# Editing a minibinder against an M23 family metallopeptidase

The target is an M23 family metallopeptidase.

Target sequence: MSAGGLGAFGPAAPDPASTRWSWPLSPKPDVLRIFDPPDKPWLSGHRGVDVGPASDGGKVTAPSDGMVTFAGVVVDRPVLTLDHGDGLKSSFEPVTSELKAGDVVRKGQVIGIVEPGHCGLSPCLHWGVRRGGDYLNPLSFVADLRPSILLPLS

Starting binder: QNPEEMSEEDYEFFKNMFDFVAKVKKLKAKGKISDEQYDDVRDIMQDWFSEYAAETPPNPELMEAVFKMMIAFFKSDDTDFSFEDFLRQ

The predicted pose of the binder on its target:
């Protein structure tokens, strides 16, 4: 693994390119705000990435196969979550969806529409990835993000 | 102390968060959402504190206290706790 090289320490790992997730917006979006997790849960930080602008009517696609675990309004934002298996989940906001908890989705399937309100005038998508209670950098899943792309983790 | 150090924006943010936790707890008690959905909501709301702090940085000690009380509320059996109840403590 580029960021730690698990393949460098043990048996041959699967080809990372064959297991990469797709971007949840198409065409490939810009990263507007990077992953910057807080030191404490109540402190300033960013536990996902903001990507955009949302094109093609704001369509959001599943970055990998999964099952919808939540679709609804949390306080005043529409949120959609997917369980990808192996403890990995994605969250998408502000995203409205006609899918319901329990619906199975395939990588690349349209799962919802980005609503305005997160990035001012242009709709953008907040995409979080977590394993258990820990958030992970979503960019690690869509590309080889070794030193040329990923910022140092603080 | 705490009551007069809070902006209207902070008050509204915190009140809406606690009101929503109460709503979600009632839905869970009625069997209308699963334990997993409850945990997803909790995780999403925790993250919003970090974004809120980044955009509208309130007093960090207040943020810590409110955050910890919200998490305690999620873990409790109570369904009727409000932000106003927090302020009275």

Every structure and outcome here is a computed prediction, not a laboratory measurement.

Step 1. With M17L/S50K/F67E, the modelled interface deteriorates sharply, and the starting binder remains the parent sequence. Binder Ser50 originally hydrogen-bonds to the backbone of target Pro41 and Leu43, binder Phe67 rests against target Pro41 and Trp42, and binder Met17 only grazes the target. The variant cannot be placed reliably, but a long lysine and a charge replacing an aromatic ring could each disturb the fit against this loop.

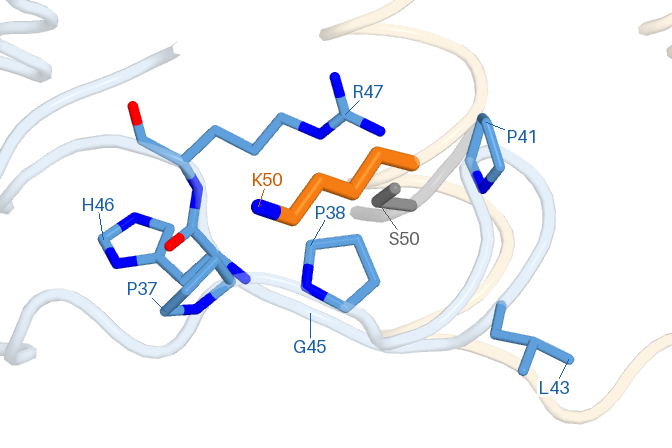
S50K overlaid on the parent's pose near target Pro41, Leu43 and Arg47, with the old side chain gray, the new one orange and target residues blue. In every panel, a dashed line is a polar contact in that particular model; the discussion ignores those that don't recur across predictions.

Step 2. N16V/E36R/I44S/K68E makes the modelled interface deteriorate greatly and is discarded. No dependable pose emerges, so only the old contacts offer clues. Binder Glu36 pairs with target Lys89, which arginine might repel, and binder Ile44 lies against target Val79, a nonpolar neighbour probably ill suited to serine. Binder Lys68 leans on target Trp42, while binder Asn16 is peripheral.

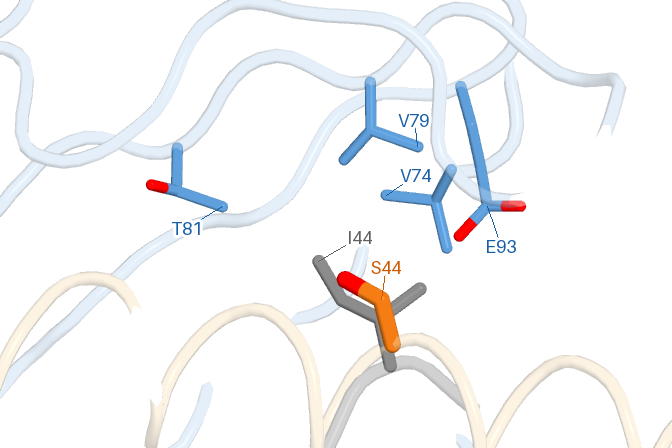
I44S overlaid on the parent's pose beside target Val74, Val79 and Thr81.

Step 3. The modelled interface improves with V41I/A54E, which becomes the parent sequence. On the binder's second helix, Glu54 keeps alanine's contact with target Ser44 and adds a salt bridge to target Arg33. Binder Ile41 touches target Phe70, as valine did, but loses target Val74. The new charge pair is a plausible source of the gain, though neither edit is tested alone.

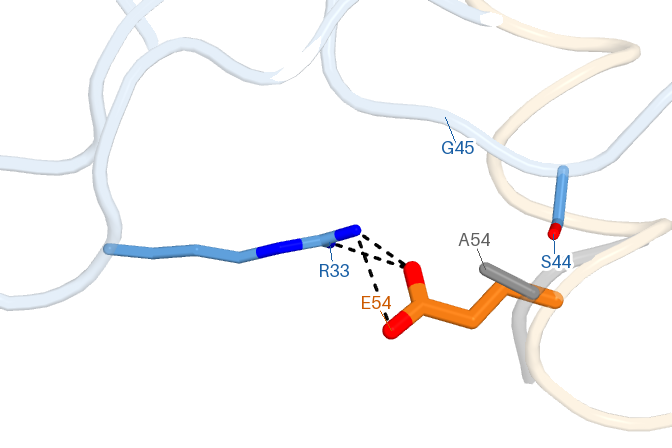
A54E with target Arg33, Ser44 and Gly45.

Step 4. After F20A/I41V/I44V/D47N, the modelled interface deteriorates, so the parent sequence stays. Phe20, on the binder's first helix, covers target Val73, Val74 and Val75, a patch that alanine hardly reaches. Target Val74 regains contact with binder position 41 but loses it with position 44. Binder Asn47 hydrogen-bonds to target Arg47, where aspartate bonded to target His126. Uncovering the valines may be part of the cost.

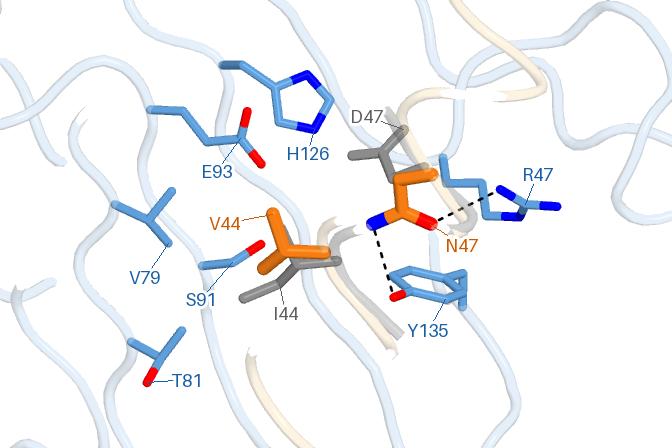
D47N and I44V among target Arg47, Val79, Glu93 and His126.

Step 5. S50D/E64A causes the modelled interface to deteriorate and is not kept. Binder Asp50 exchanges serine's backbone hydrogen bonds at target Pro41 and Leu43 for one at Gly45, and forms a salt bridge with target Arg47. On the binder's third helix, Ala64 largely gives up glutamate's packing against target Trp42. That loss may outweigh the new charge pair.

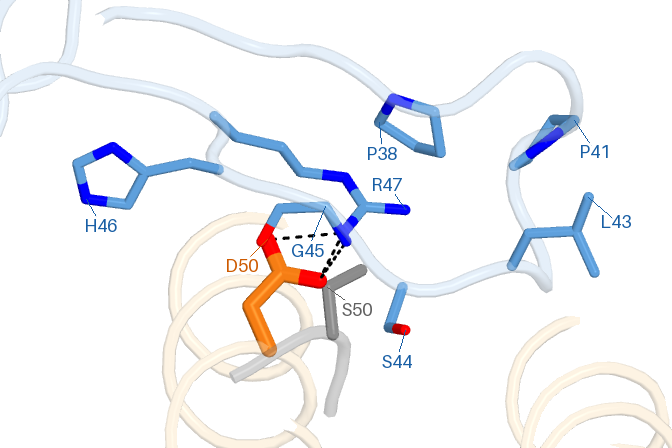
S50D beside target Pro41, Leu43, Gly45 and Arg47.

Step 6. Next comes E36Q/D40E/E51F, and the modelled interface deteriorates, leaving the parent sequence in place. Binder Gln36 loses the salt bridge to target Lys89, whereas binder Glu40 preserves the bridges to target Lys89 and Arg130. Binder Phe51 lies against target Arg77, Glu93, His118 and His126, but cannot pair with the arginine's charge as glutamate did. Extra packing seems a poor substitute for the missing charge pairs.

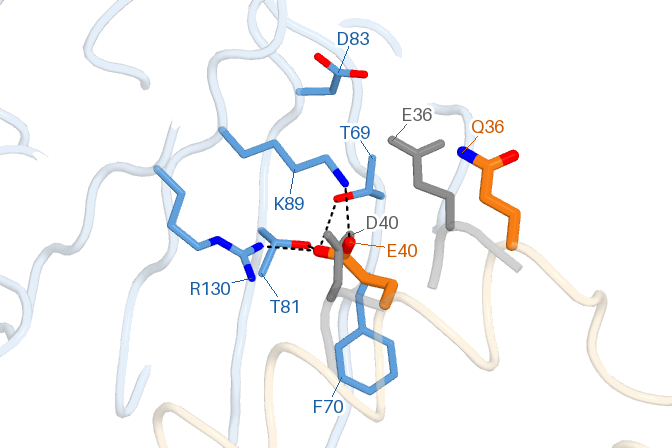
D40E and E36Q near target Thr69, Lys89 and Arg130.

Step 7. With I44A/Q46Y/W48L, the modelled interface improves, and these edits join the parent sequence. Binder Ala44 still meets target Val74 and Val79, and binder Leu48 still meets target Val75 and Arg77, so smaller nonpolar side chains appear sufficient. Binder Tyr46 settles against target Arg47 and makes a backbone hydrogen bond with it, where glutamine only brushed past. Either the reduced bulk or the added contact could help.

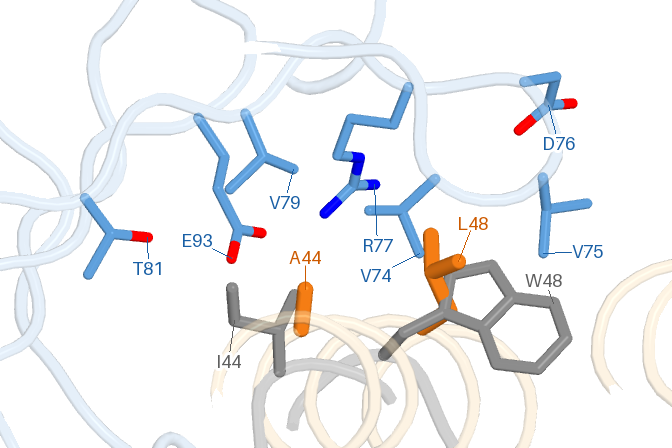
I44A and W48L with target Val74, Val75, Arg77 and Val79.

Step 8. The modelled interface deteriorates severely under D40L/D43E/L48A/E54D, which is dropped. Binder Leu40 forfeits aspartate's salt bridges to target Lys89 and Arg130, and binder Ala48 no longer reaches target Val75 or Arg77. The binder's shorter Asp54 leaves target Arg33 for Gly45 and His46. Binder Glu43 keeps its bridge to target Arg130 but loses the hydrogen bond to target Tyr135. These losses along the second helix probably add up.

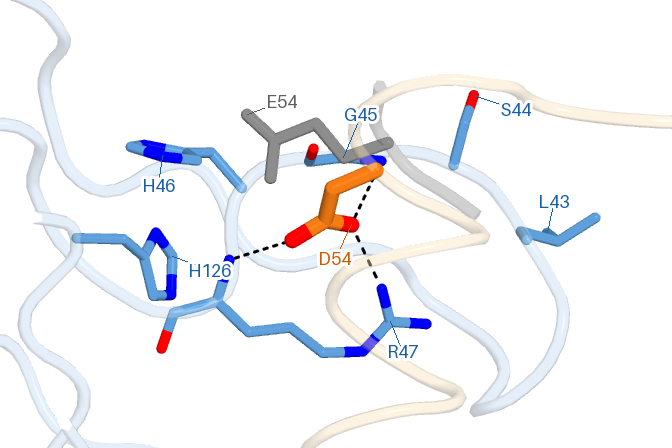
E54D near target Ser44, Gly45 and His46, with the parent overlaid on the new pose.

Step 9. F20P/E64D/F67L makes the modelled interface deteriorate and is set aside. Binder Pro20 keeps target Val75 but loses Val74, and proline may also strain the helix. Binder Asp64 scarcely reaches target Trp42, which glutamate packed against, while binder Leu67 holds that tryptophan but releases target Pro41. Thinner coverage of both nonpolar patches is a likely explanation.

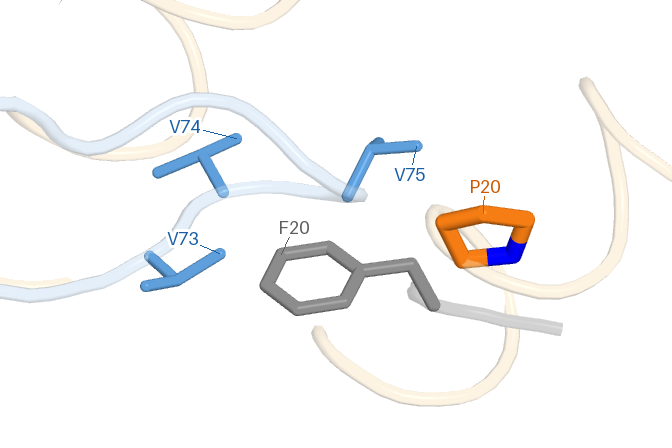
F20P beside target Val73, Val74 and Val75.

Step 10. Following E36Y/D43E/E51L/E64Y, the modelled interface deteriorates markedly, and the parent sequence stands. Binder positions 36, 43 and 51 lose their salt bridges to target Lys89, Arg130 and Arg77, respectively. Binder Tyr36 instead hydrogen-bonds to target Asp83, binder Leu51 meets target His118 and His126, and binder Tyr64 stays on target Trp42. These contacts apparently cannot replace the charge pairing.

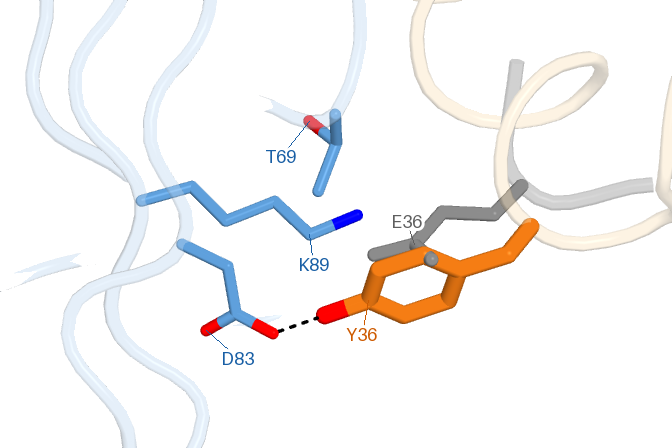
E36Y with target Thr69, Asp83 and Lys89.

Step 11. The edits are Y46F/L48A/E51Q/F67N, and the modelled interface deteriorates steeply, so none is retained. The binder changes pose: its residue 46 moves from target Arg47 to Val75 and Arg77, its residue 51 from target Arg77 to Arg130, and its residue 67 from target Pro41 and Trp42 to Val73 and Val75. Binder Ala48 has no lasting contact. The rearrangement suggests that too many anchors vanish together.

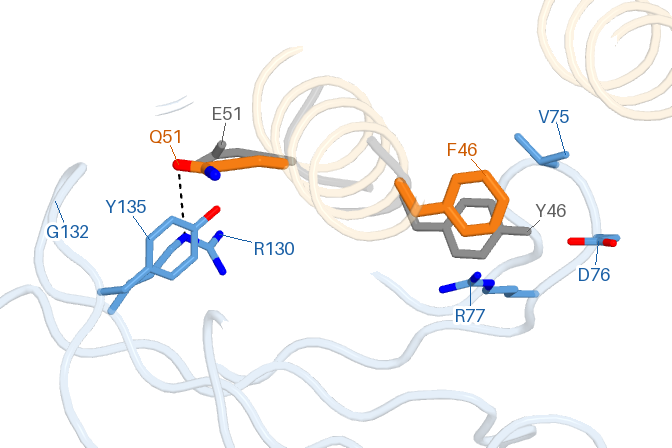
E51Q and Y46F near target Val75, Arg77 and Arg130, with the parent overlaid on the new pose.

Step 12. Under Q37N/D40H/F67P, the modelled interface deteriorates greatly, and the parent sequence is unchanged. The variant's placement is uncertain. Histidine probably cannot sustain binder Asp40's salt bridges to target Lys89 and Arg130. Proline removes the binder ring that rests on target Trp42 and may distort the third helix, while shortening binder Gln37 could cost its contact with target Phe70.

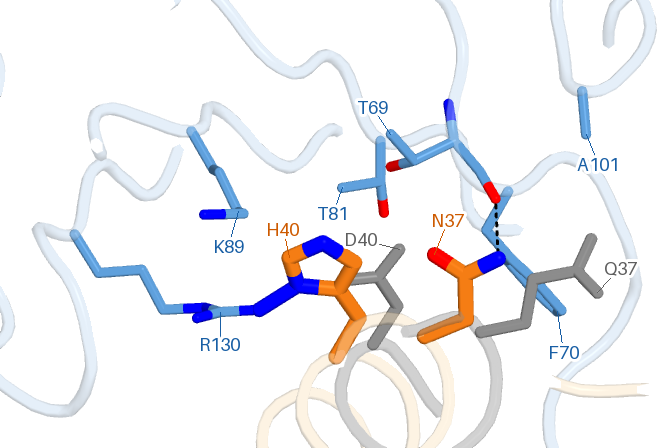
D40H and Q37N near target Phe70, Lys89 and Arg130.

Step 13. M45L/S50D/E51D/E55K makes the modelled interface improve and is carried forward. Binder Leu45 packs against target Val74, which methionine only skimmed. Binder Asp50 turns serine's hydrogen bond with target Arg47 into a salt bridge. Binder Asp51 keeps target Arg77, adding a bridge to Arg33 and a hydrogen bond to His118, while binder Lys55 makes no persistent contact. S50D also appears in step 5, with the opposite outcome, so the accompanying edits or the changed parent seem to matter.

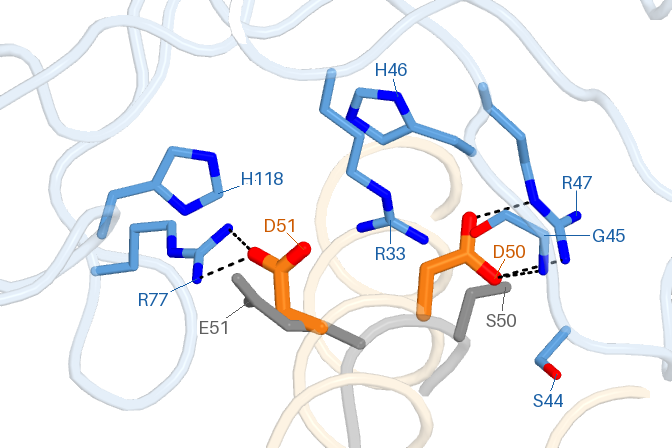
S50D and E51D among target Arg33, Arg47, Arg77 and His118.

Step 14. The modelled interface deteriorates sharply with E36F/I41K/D50E/F67L, which is rejected. Binder Phe36 touches target Lys89 without the former salt bridge. Binder Lys41 brings a charge beside target Phe70 and loses Val74, and binder Leu67 loses target Leu43. Binder Glu50 still pairs with target Arg47, so the other edits look more suspect, although none is isolated.

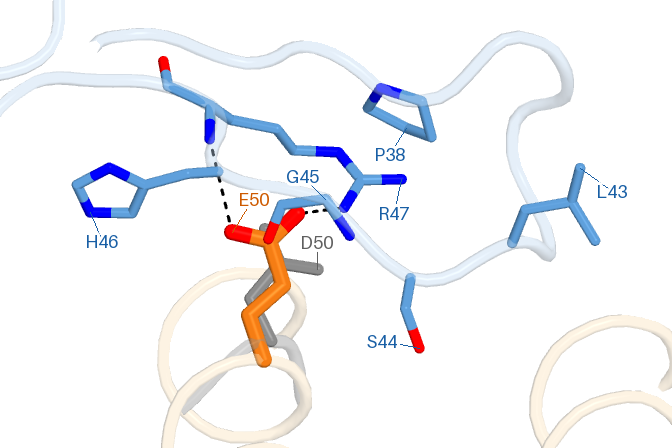
D50E beside target Gly45, His46 and Arg47.

Step 15. With L45K/K68V, the modelled interface deteriorates heavily, and the parent sequence stays. Binder Lys45 all but loses leucine's contact with target Val74, whereas binder Val68 remains on target Trp42. The likelier cause is the charge at binder position 45, which faces a hydrophobic patch.

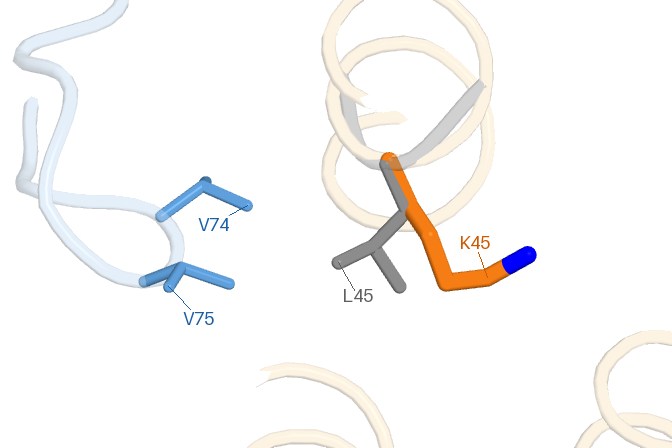
L45K with target Val74 and Val75.

Step 16. E9K/D35A/K75A leaves the modelled interface essentially unchanged and is not adopted. These binder positions lie on the first, second and third helices, respectively, and none touches the target consistently before or after. That probably explains why their charges can change with so little effect.

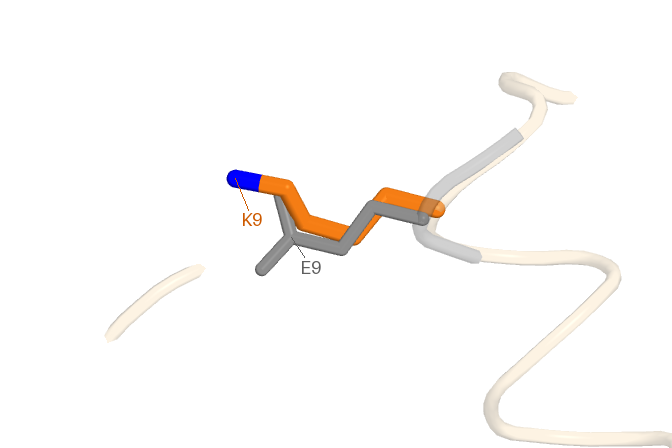
E9K, with no target residue near enough to be drawn.

Step 17. After A44L/D51K, the modelled interface deteriorates severely, so both edits are dropped. Binder Lys51 loses aspartate's salt bridges to target Arg33 and Arg77 and puts a positive charge against the latter. Binder Leu44 extends alanine's contacts to target Phe70 and Thr81. Charge reversal is the more obvious liability, though crowding by leucine may contribute.

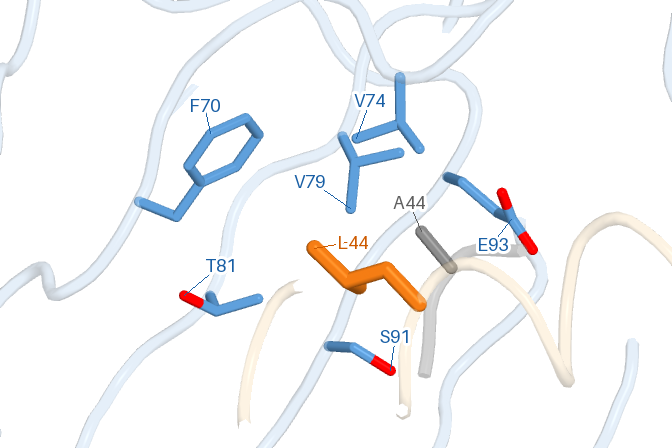
A44L among target Phe70, Val74, Val79 and Thr81.

Step 18. D40Y/E64L causes the modelled interface to deteriorate and is not kept. Binder Tyr40 touches the same neighbours as aspartate, but lacks its hydrogen bond to target Thr69 and its salt bridges to target Lys89 and Arg130. Nearby, binder Glu36 also loses its bridge. Binder Leu64 keeps target Trp42 but not Leu43. Filling a charged site appears less useful than matching its charge.

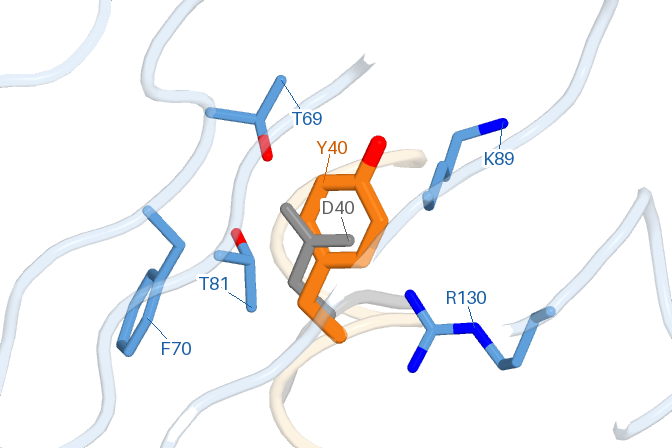
D40Y near target Thr69, Lys89 and Arg130.

The best design overall comes from step 13 and carries V41I/I44A/M45L/Q46Y/W48L/S50D/E51D/A54E/E55K. Its modelled interface is confidently predicted and improves greatly on that of the starting binder.

Final binder: QNPEEMSEEDYEFFKNMFDFVAKVKKLKAKGKISDEQYDDIRDALYDLFDDYAEKTPPNPELMEAVFKMMIAFFKSDDTDFSFEDFLRQ

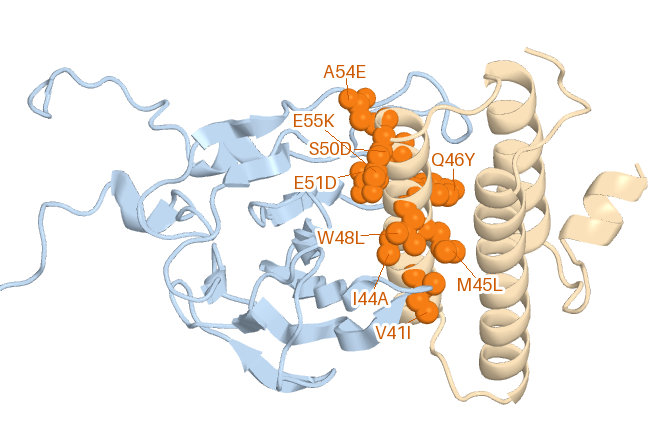
The final complex, with the target pale blue, the binder pale orange and side chains that differ from the start as orange spheres.

Against this target, the predictions favor an acidic second helix that meets the target's basic residues. Binder Glu36, Asp39, Asp40 and Asp43 serve the target's Lys89 and Arg130 site. Further along, binder Asp50 pairs with target Arg47, binder Asp51 with target Arg33 and Arg77, and binder Glu54 with target Arg33. Reach seems to matter alongside charge, since aspartate at binder position 54 misses its partner.

They also favor nonpolar cover for target Phe70, Val74, Val75 and Val79, supplied by binder Phe20, Ile41, a small Ala44, Leu45 and Leu48. Binder Tyr46 lies against target Arg47, while the binder's aromatic Phe67 and long Glu64 rest on target Trp42.

The predictions disfavor neutralizing or reversing the paired acids, putting lysine at binder positions 41 or 45, trimming positions 20, 48 or 64 to alanine, and introducing proline into the contacting helices. Because every step combines edits, these preferences are inferences, firmest where several steps agree.